Biochemist: The target is an IDEAL domain-containing protein from Domibacillus: MGNKTQFHVGDWVQGETWDKQRIYGYVVKIENPEDITKVYIMDSVNEELIGRMIRVLTKSLQPVLEQEPAEASLEQLIDMALLTKDEEWFEQLSAELRKLKKQYS

The starting design is a 73-residue minibinder: SASQRRLALIVGALHRFARKYNSPELERLIDALDAYMDKMGRGELSPADEAEMQRLFEEIAAVVRRLDRAAAQ

Predicted complex (target, then binder):
Amino acid sequence: MGNKTQFHVGDWVQGETWDKQRIYGYVVKIENPEDITKVYIMDSVNEELIGRMIRVLTKSLQPVLEQEPAEASLEQLIDMALLTKDEEWFEQLSAELRKLKKQYS
Amino acid sequence: SASQRRLALIVGALHRFARKYNSPELERLIDALDAYMDKMGRGELSPADEAEMQRLFEEIAAVVRRLDRAAAQ
Repeated sequence: MGNKTQFHVGDWVQGETWDKQRIYGYVVKIENPEDITKVYIMDSVNEELIGRMIRVLTKSLQPVLEQEPAEASLEQLIDMALLTKDEEWFEQLSAELRKLKKQYS
Repeated sequence: SASQRRLALIVGALHRFARKYNSPELERLIDALDAYMDKMGRGELSPADEAEMQRLFEEIAAVVRRLDRAAAQ
């Protein structure tokens, strides 16, 4: 089904790849607003896609409905940015990556 | 993983914030961060990459605070 919504970088979107795999993620780059959009995949039933950046047909994407006020987004950004000074967060991420490599799962 | 999902949510939100403030400096920093998100998804993130990601987040936080103060006047 086609989608007439104009997307912007950072928009949460859902849709399908050309081979019909469901995806959910955020827009990284709009290479051609009428044709191709690059999306970082946050979730998919195909776990191999999770964490990948893929090009999908823009028409195959639908926005994720968000009822966020701008102030809520700003407060979250500030809080999240302050959390980046917490080395524990990066250490937890590094530990998760090491576990995945060790199990190759 | 839960950590990867949380990080992706933060990066997506930062993109929207950078657009709201029309900040080329912030956009460039977040674009650099996206490159590390890609490496992480491929399982290729090195300890040096992790350190650079942390540095980028610290720089982004500083920029966000400056923009927020300027908006509040």

Where does it sit?

Structural biologist: Every structure and binding outcome here is computed, not measured. The binder's first helix lies against the target's strands, around Trp12, Tyr26 and Met42. Its second helix meets target Tyr40 and Met53, and its third reaches the target's helices near Trp89.

Biochemist: With that design as the baseline, is M37R+F57Y predicted to be tolerated without loss of affinity?

Structural biologist: No, predicted affinity falls sharply. Binder Met37 originally rests on target Tyr40, and binder Phe57 on target Trp89 and Phe90. Adding a charge and a hydroxyl may disturb these aromatic contacts, but the variant has no reliable pose, and neither mutation can be singled out.

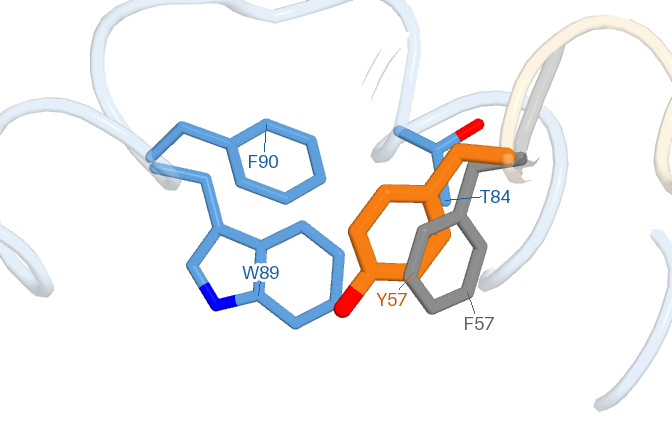
F57Y laid onto the earlier pose, with the old side chain gray, the new one orange, and target Thr84, Trp89 and Phe90 blue. In every panel, a dashed line is a polar contact in that particular model; the discussion ignores those that don't recur across predictions.

Biochemist: Would L9K be expected to bind less well than the baseline?

Structural biologist: No, about as well. The pose shifts, but lysine touches target Trp12 and Met42 as leucine does, perhaps through its long hydrocarbon stem. The baseline keeps leucine.

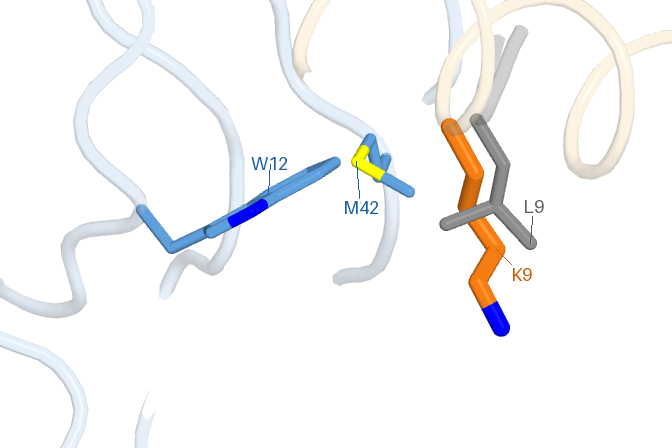
L9K beside target Trp12 and Met42.

Biochemist: Is predicted binding diminished in L14W+F17M?

Structural biologist: No, it is about the same, and neither mutation is kept. Binder position 14 goes from grazing target Leu77 to lying against Ile78, while binder position 17 loses target Leu77. Gain and loss may cancel.

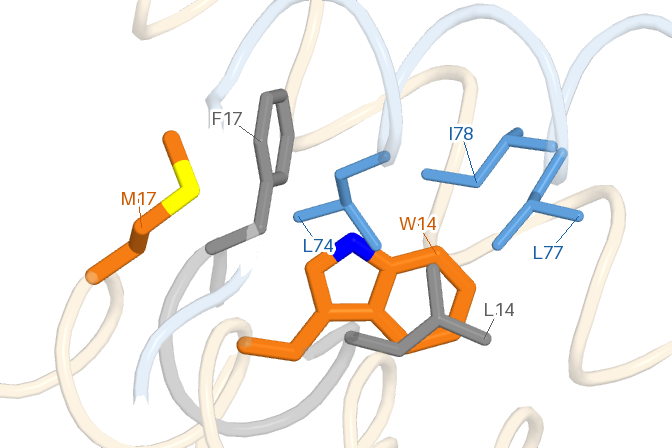
L14W+F17M with target Leu74, Leu77 and Ile78.

Biochemist: Is A8G+E50D tolerated in the predictions?

Structural biologist: Yes, with modelled affinity essentially unchanged, so the baseline stands. Without its methyl, binder residue 8 only brushes target Tyr40 and Met42. In a shifted pose, binder residue 50 trades target Ser94 for a salt bridge to Lys85, possibly compensating.

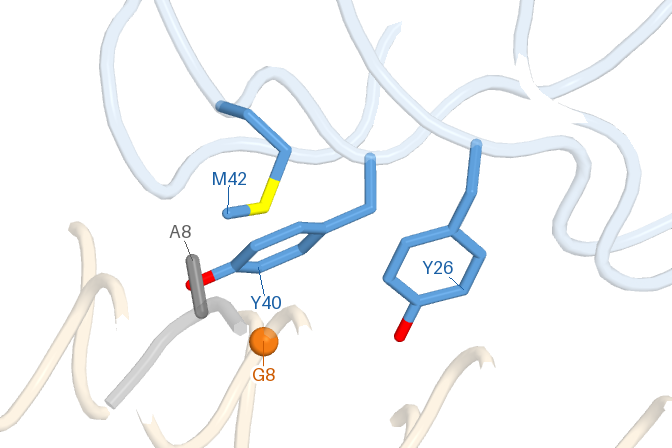
A8G with target Tyr26, Tyr40 and Met42.

Biochemist: Would G12I be predicted to bind less well?

Structural biologist: Yes, far less well. Binder Gly12 lies just within reach of target Gly10, Trp12 and Tyr26, and with isoleucine no dependable pose emerges. A branched side chain probably has no room between helix and strands.

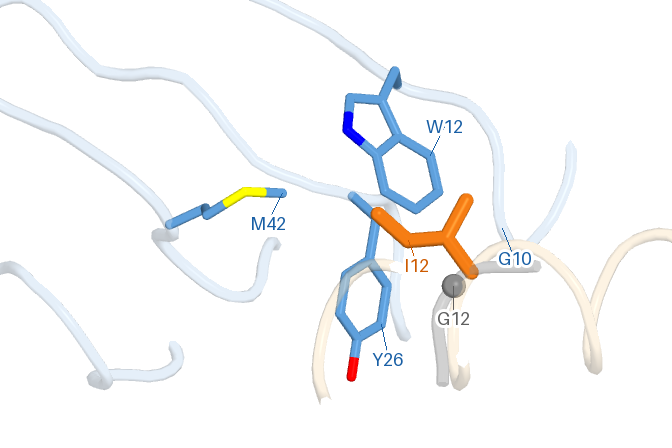
G12I laid onto the earlier pose, with target Gly10, Trp12, Tyr26 and Met42.

Biochemist: Does E58K diminish modelled binding?

Structural biologist: No, it stays about level. Binder Glu58, in the third helix, has no lasting partner. Lysine reaches target Thr84 as the pose moves, but that brings no clear benefit and is not carried forward.

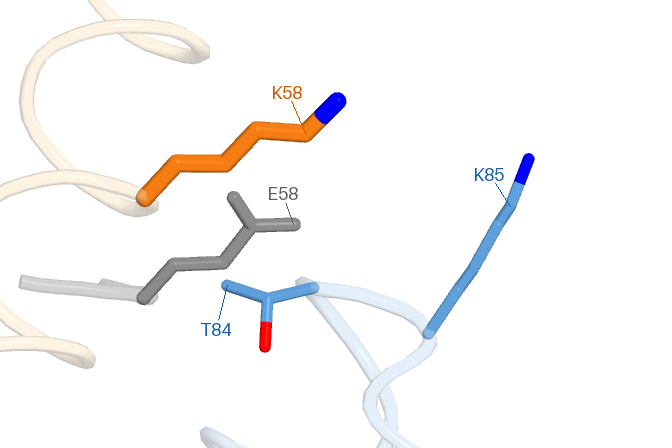
E58K near target Thr84 and Lys85.

Biochemist: Is I10R tolerated without loss of predicted affinity?

Structural biologist: Yes, and predicted affinity even improves greatly. Binder Ile10, in the first helix, touches target Met80. Arginine keeps that contact, adds target Gln76 and forms a salt bridge with Asp79 as the binder repositions. Its long stem and charged tip seem to suit a hydrophobic patch bordered by an acid. This variant becomes the baseline.

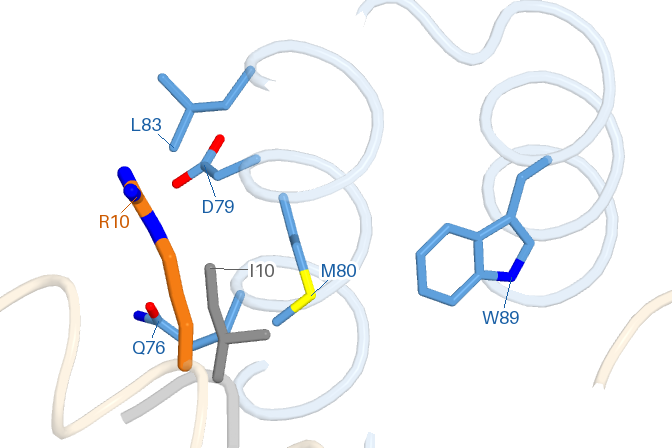
I10R among target Gln76, Asp79, Met80, Leu83 and Trp89.

Biochemist: Would H15Y+D34H be expected to bind less well than this baseline?

Structural biologist: Yes, much less well. Binder residue 15 touches target Val9 either way. Binder His34 keeps aspartate's contacts with target Val28 and Met53, adding Tyr40 and a hydrogen bond to Tyr26. Elsewhere the binder's first helix loses target Gln76, Leu77 and Leu93, which may outweigh those gains.

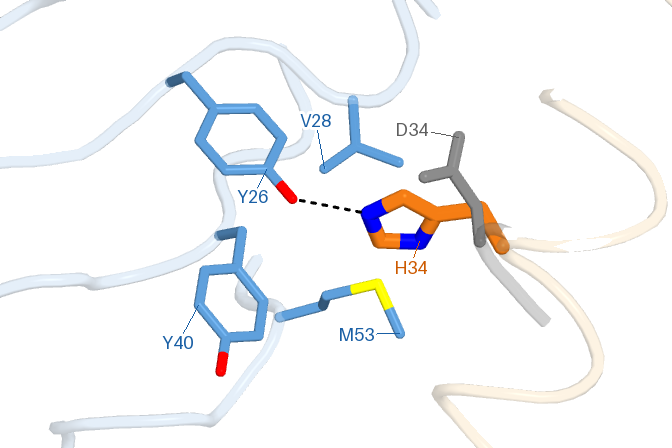
D34H with target Tyr26, Val28, Tyr40 and Met53.

Biochemist: Is predicted binding diminished with D34H alone?

Structural biologist: Yes, severely, even without H15Y. Histidine again hydrogen-bonds to target Tyr26 while retaining Val28 and Met53, but binder Arg16 loses its hydrogen bond to the backbone of target Gly10. Accommodating the ring on the second helix may unsettle the first.

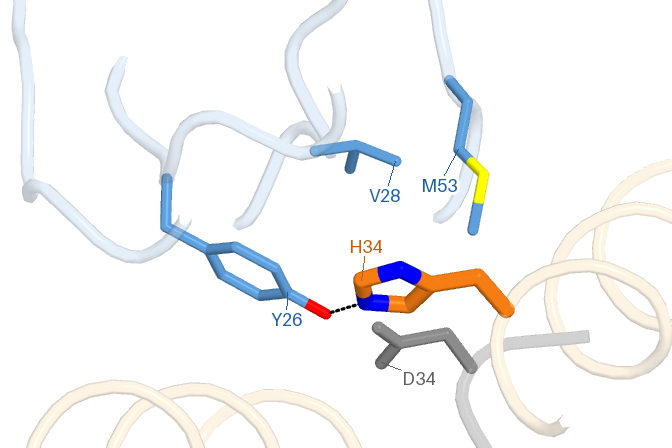
D34H beside target Tyr26, Val28 and Met53.

Biochemist: Is V11G predicted to be tolerated?

Structural biologist: No, computed affinity drops steeply. Valine and glycine alike only skim target Tyr26, so local contacts don't explain it. Glycine may loosen the helix, and farther away binder Arg65 loses its salt bridge to target Glu88.

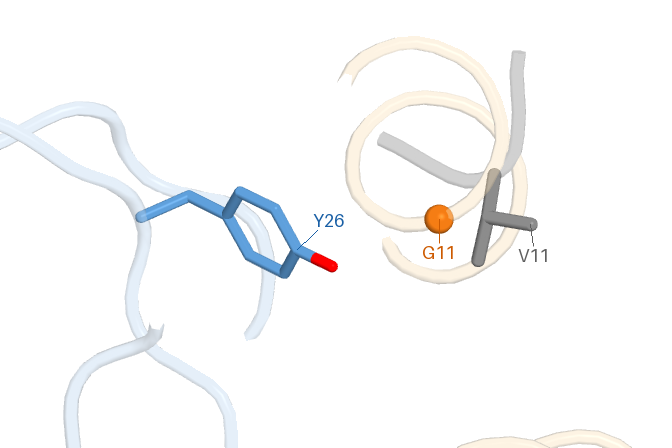
V11G near target Tyr26.

Biochemist: Would A8G+E58I bind less well in the predictions?

Structural biologist: No, it is predicted to bind better, and both mutations join the baseline. Binder residue 8 gives up target Tyr40 and Met42 but keeps its backbone hydrogen bond to target Tyr26, which binder Gly12 now also bonds. Losing the methyl may let the helix settle closer. Binder Ile58, like the glutamate, only grazes target Thr84. Neither mutation is tested alone, so the credit belongs to the pair.

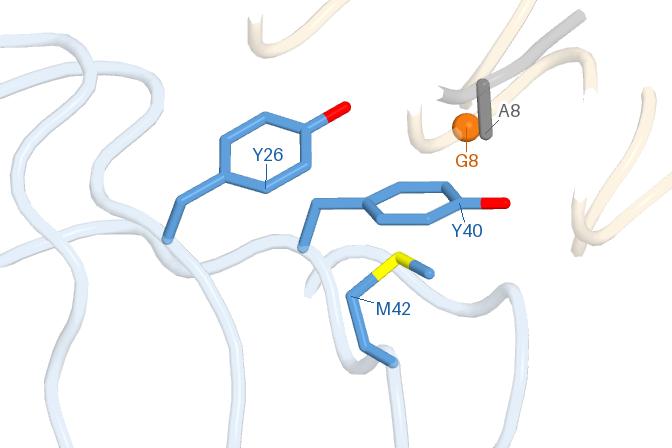
A8G beside target Tyr26, Tyr40 and Met42.

Biochemist: Does D34H diminish predicted binding on this baseline?

Structural biologist: Yes, it does. Histidine adds target Tyr26 to Val28 and Met53, but binder Arg10 loses its salt bridge to target Asp79, and binder Arg16 its hydrogen bond to target Gly10. Again a local gain seems to cost more elsewhere.

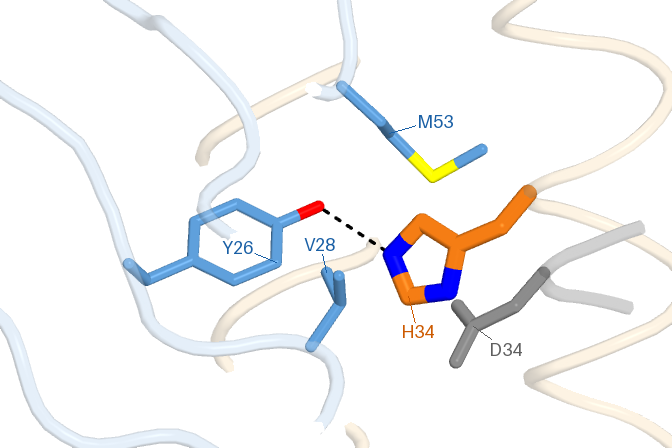
D34H with target Tyr26, Val28 and Met53.

Biochemist: Is R16S tolerated without loss of modelled affinity?

Structural biologist: No, the predicted loss is large. Binder Arg16 lies against target Trp12, hydrogen-bonds to the Gly10 backbone and pairs with Glu68. Serine, short and uncharged, holds none of these partners, which probably explains the drop.

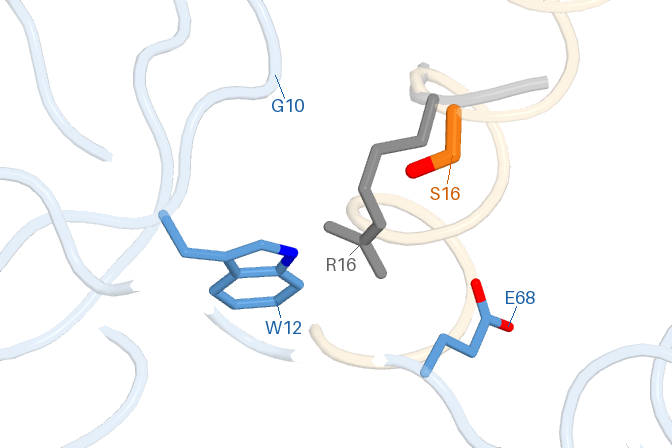
R16S with target Gly10, Trp12 and Glu68.

Biochemist: Would R10N be expected to bind less well?

Structural biologist: Yes, far less well. Arginine touches target Gln76 and pairs with Asp79, whereas asparagine hardly reaches either. Taken with the original isoleucine, this suggests the position needs length and positive charge, and that polarity is not enough.

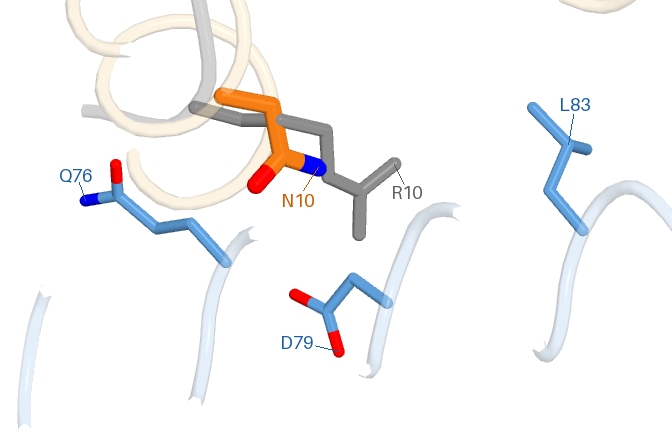
R10N near target Gln76, Asp79 and Leu83.

Biochemist: Is predicted binding diminished in D68L?

Structural biologist: No, it is enhanced, and D68L enters the baseline. Binder Asp68, late in the third helix, hydrogen-bonds to target Trp89. Leucine instead nestles against target Leu77 and Trp89, a hydrophobic surface that apparently prefers a nonpolar partner.

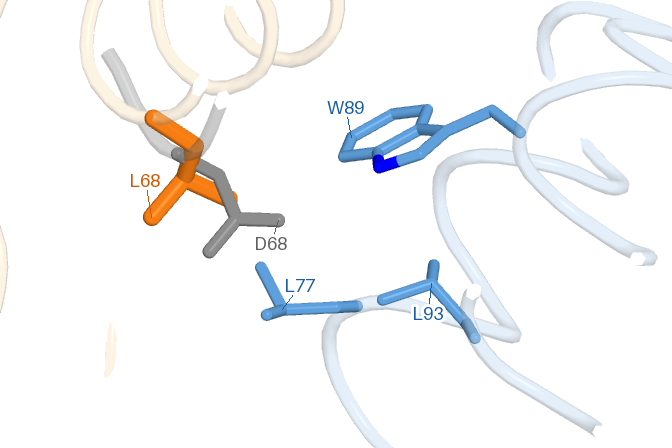
D68L with target Leu77, Trp89 and Leu93.

Biochemist: Is H15Y by itself predicted to be tolerated?

Structural biologist: No, modelled affinity falls a long way. Tyrosine keeps histidine's contact with target Val9 and adds Tyr26, so the contacts don't account for the loss.

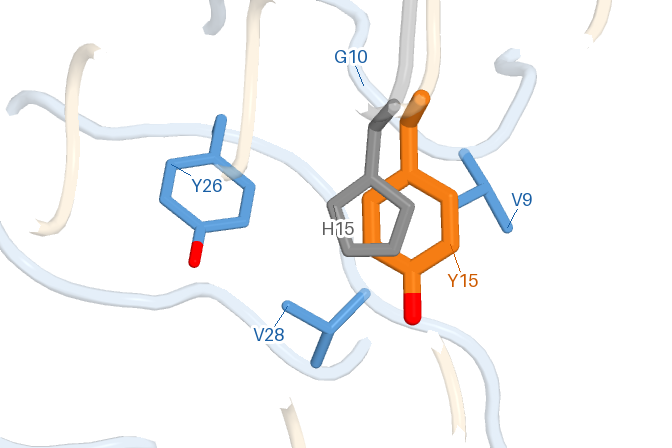
H15Y among target Val9, Gly10, Tyr26 and Val28.

Biochemist: Would A2E+G12A be predicted to bind less well?

Structural biologist: Yes, much less well. Binder residue 2 has no stable target contact in either form. Binder Ala12 presses on target Trp12 and Tyr26, and the backbone hydrogen bonds from binder positions 8 and 12 to that tyrosine disappear. The methyl may act as a wedge, consistent with G12I, though A2E could contribute.

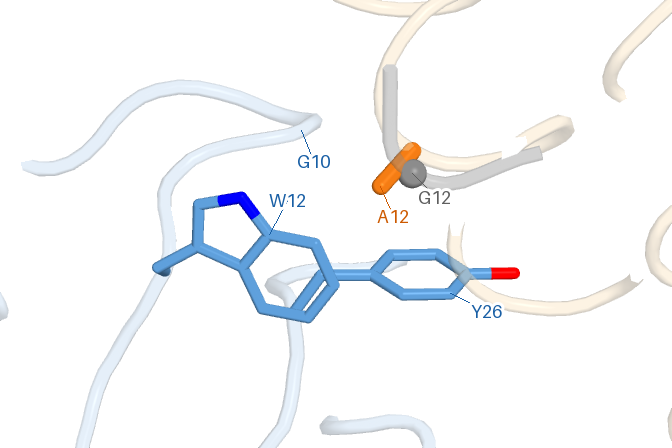
G12A with target Gly10, Trp12 and Tyr26.

Biochemist: Is computed binding diminished in I30V+L45F?

Structural biologist: Yes, it is reduced. Neither binder position 30, in the second helix, nor 45, in a loop, steadily touches the target before or after. The effect is presumably indirect, since binder Gly8 and Gly12 lose their hydrogen bonds to target Tyr26.

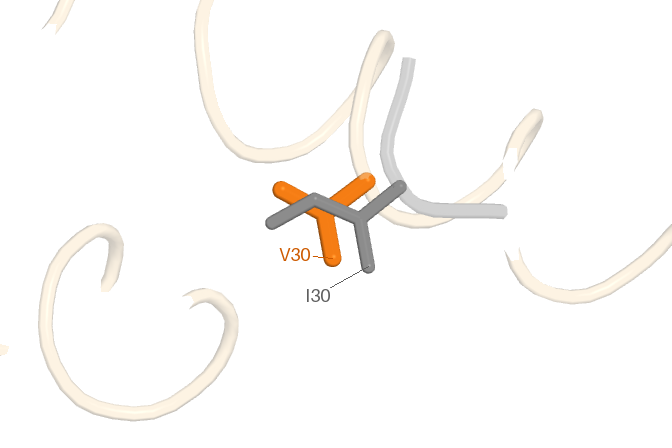
I30V, with no target residue close enough to draw.

Biochemist: Is V11G+F57L tolerated without loss of predicted affinity?

Structural biologist: No, the predicted loss is heavy. Binder residue 11 still only brushes target Tyr26, while binder Leu57 meets target Leu83 more fully than phenylalanine does. V11G is harmful alone on an earlier baseline and may suffice here, leaving the effect of F57L unknown.

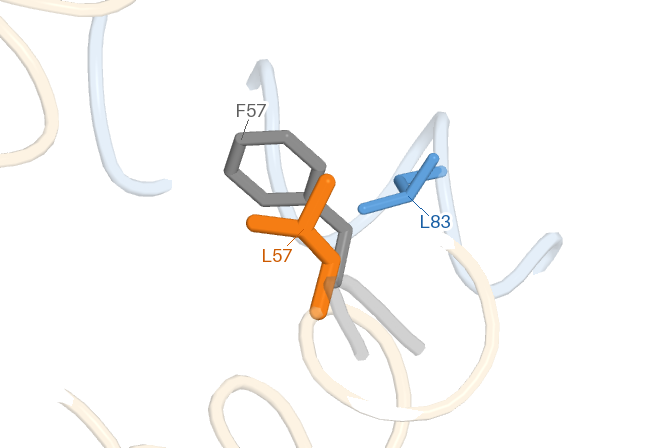
F57L beside target Leu83.

Biochemist: Which design comes out best overall?

Structural biologist: The one carrying A8G+I10R+E58I+D68L, which has a confidently modelled interface and is predicted to bind far better than the start: SASQRRLGLRVGALHRFARKYNSPELERLIDALDAYMDKMGRGELSPADEAEMQRLFIEIAAVVRRLLRAAAQ

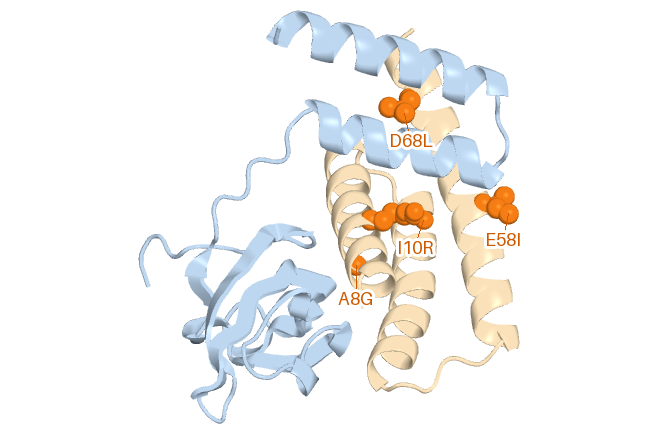
The final complex, with the target pale blue, the binder pale orange and side chains that differ from the start as orange spheres.

Biochemist: So what does this target want from a binder?

Structural biologist: The predictions favor long, positive side chains on the first helix, with binder Arg10 reaching target Asp79, and binder Arg16 engaging target Gly10, Trp12 and Glu68. They also favor a helix face flat enough for its backbone to bond to target Tyr26, with glycine at binder position 12 and, less certainly, at 8, where it helps in company with E58I. On the third helix they favor nonpolar leucine at binder position 68, covering target Leu77 and Trp89.

Within the binder, they disfavor bulk at 12, short neutral residues at 10 or 16, glycine at 11, tyrosine at 15 and histidine at 34. They also caution against judging a mutation by its own contacts, since a side chain can gain a neighbor while the binder loses hydrogen bonds and salt bridges elsewhere.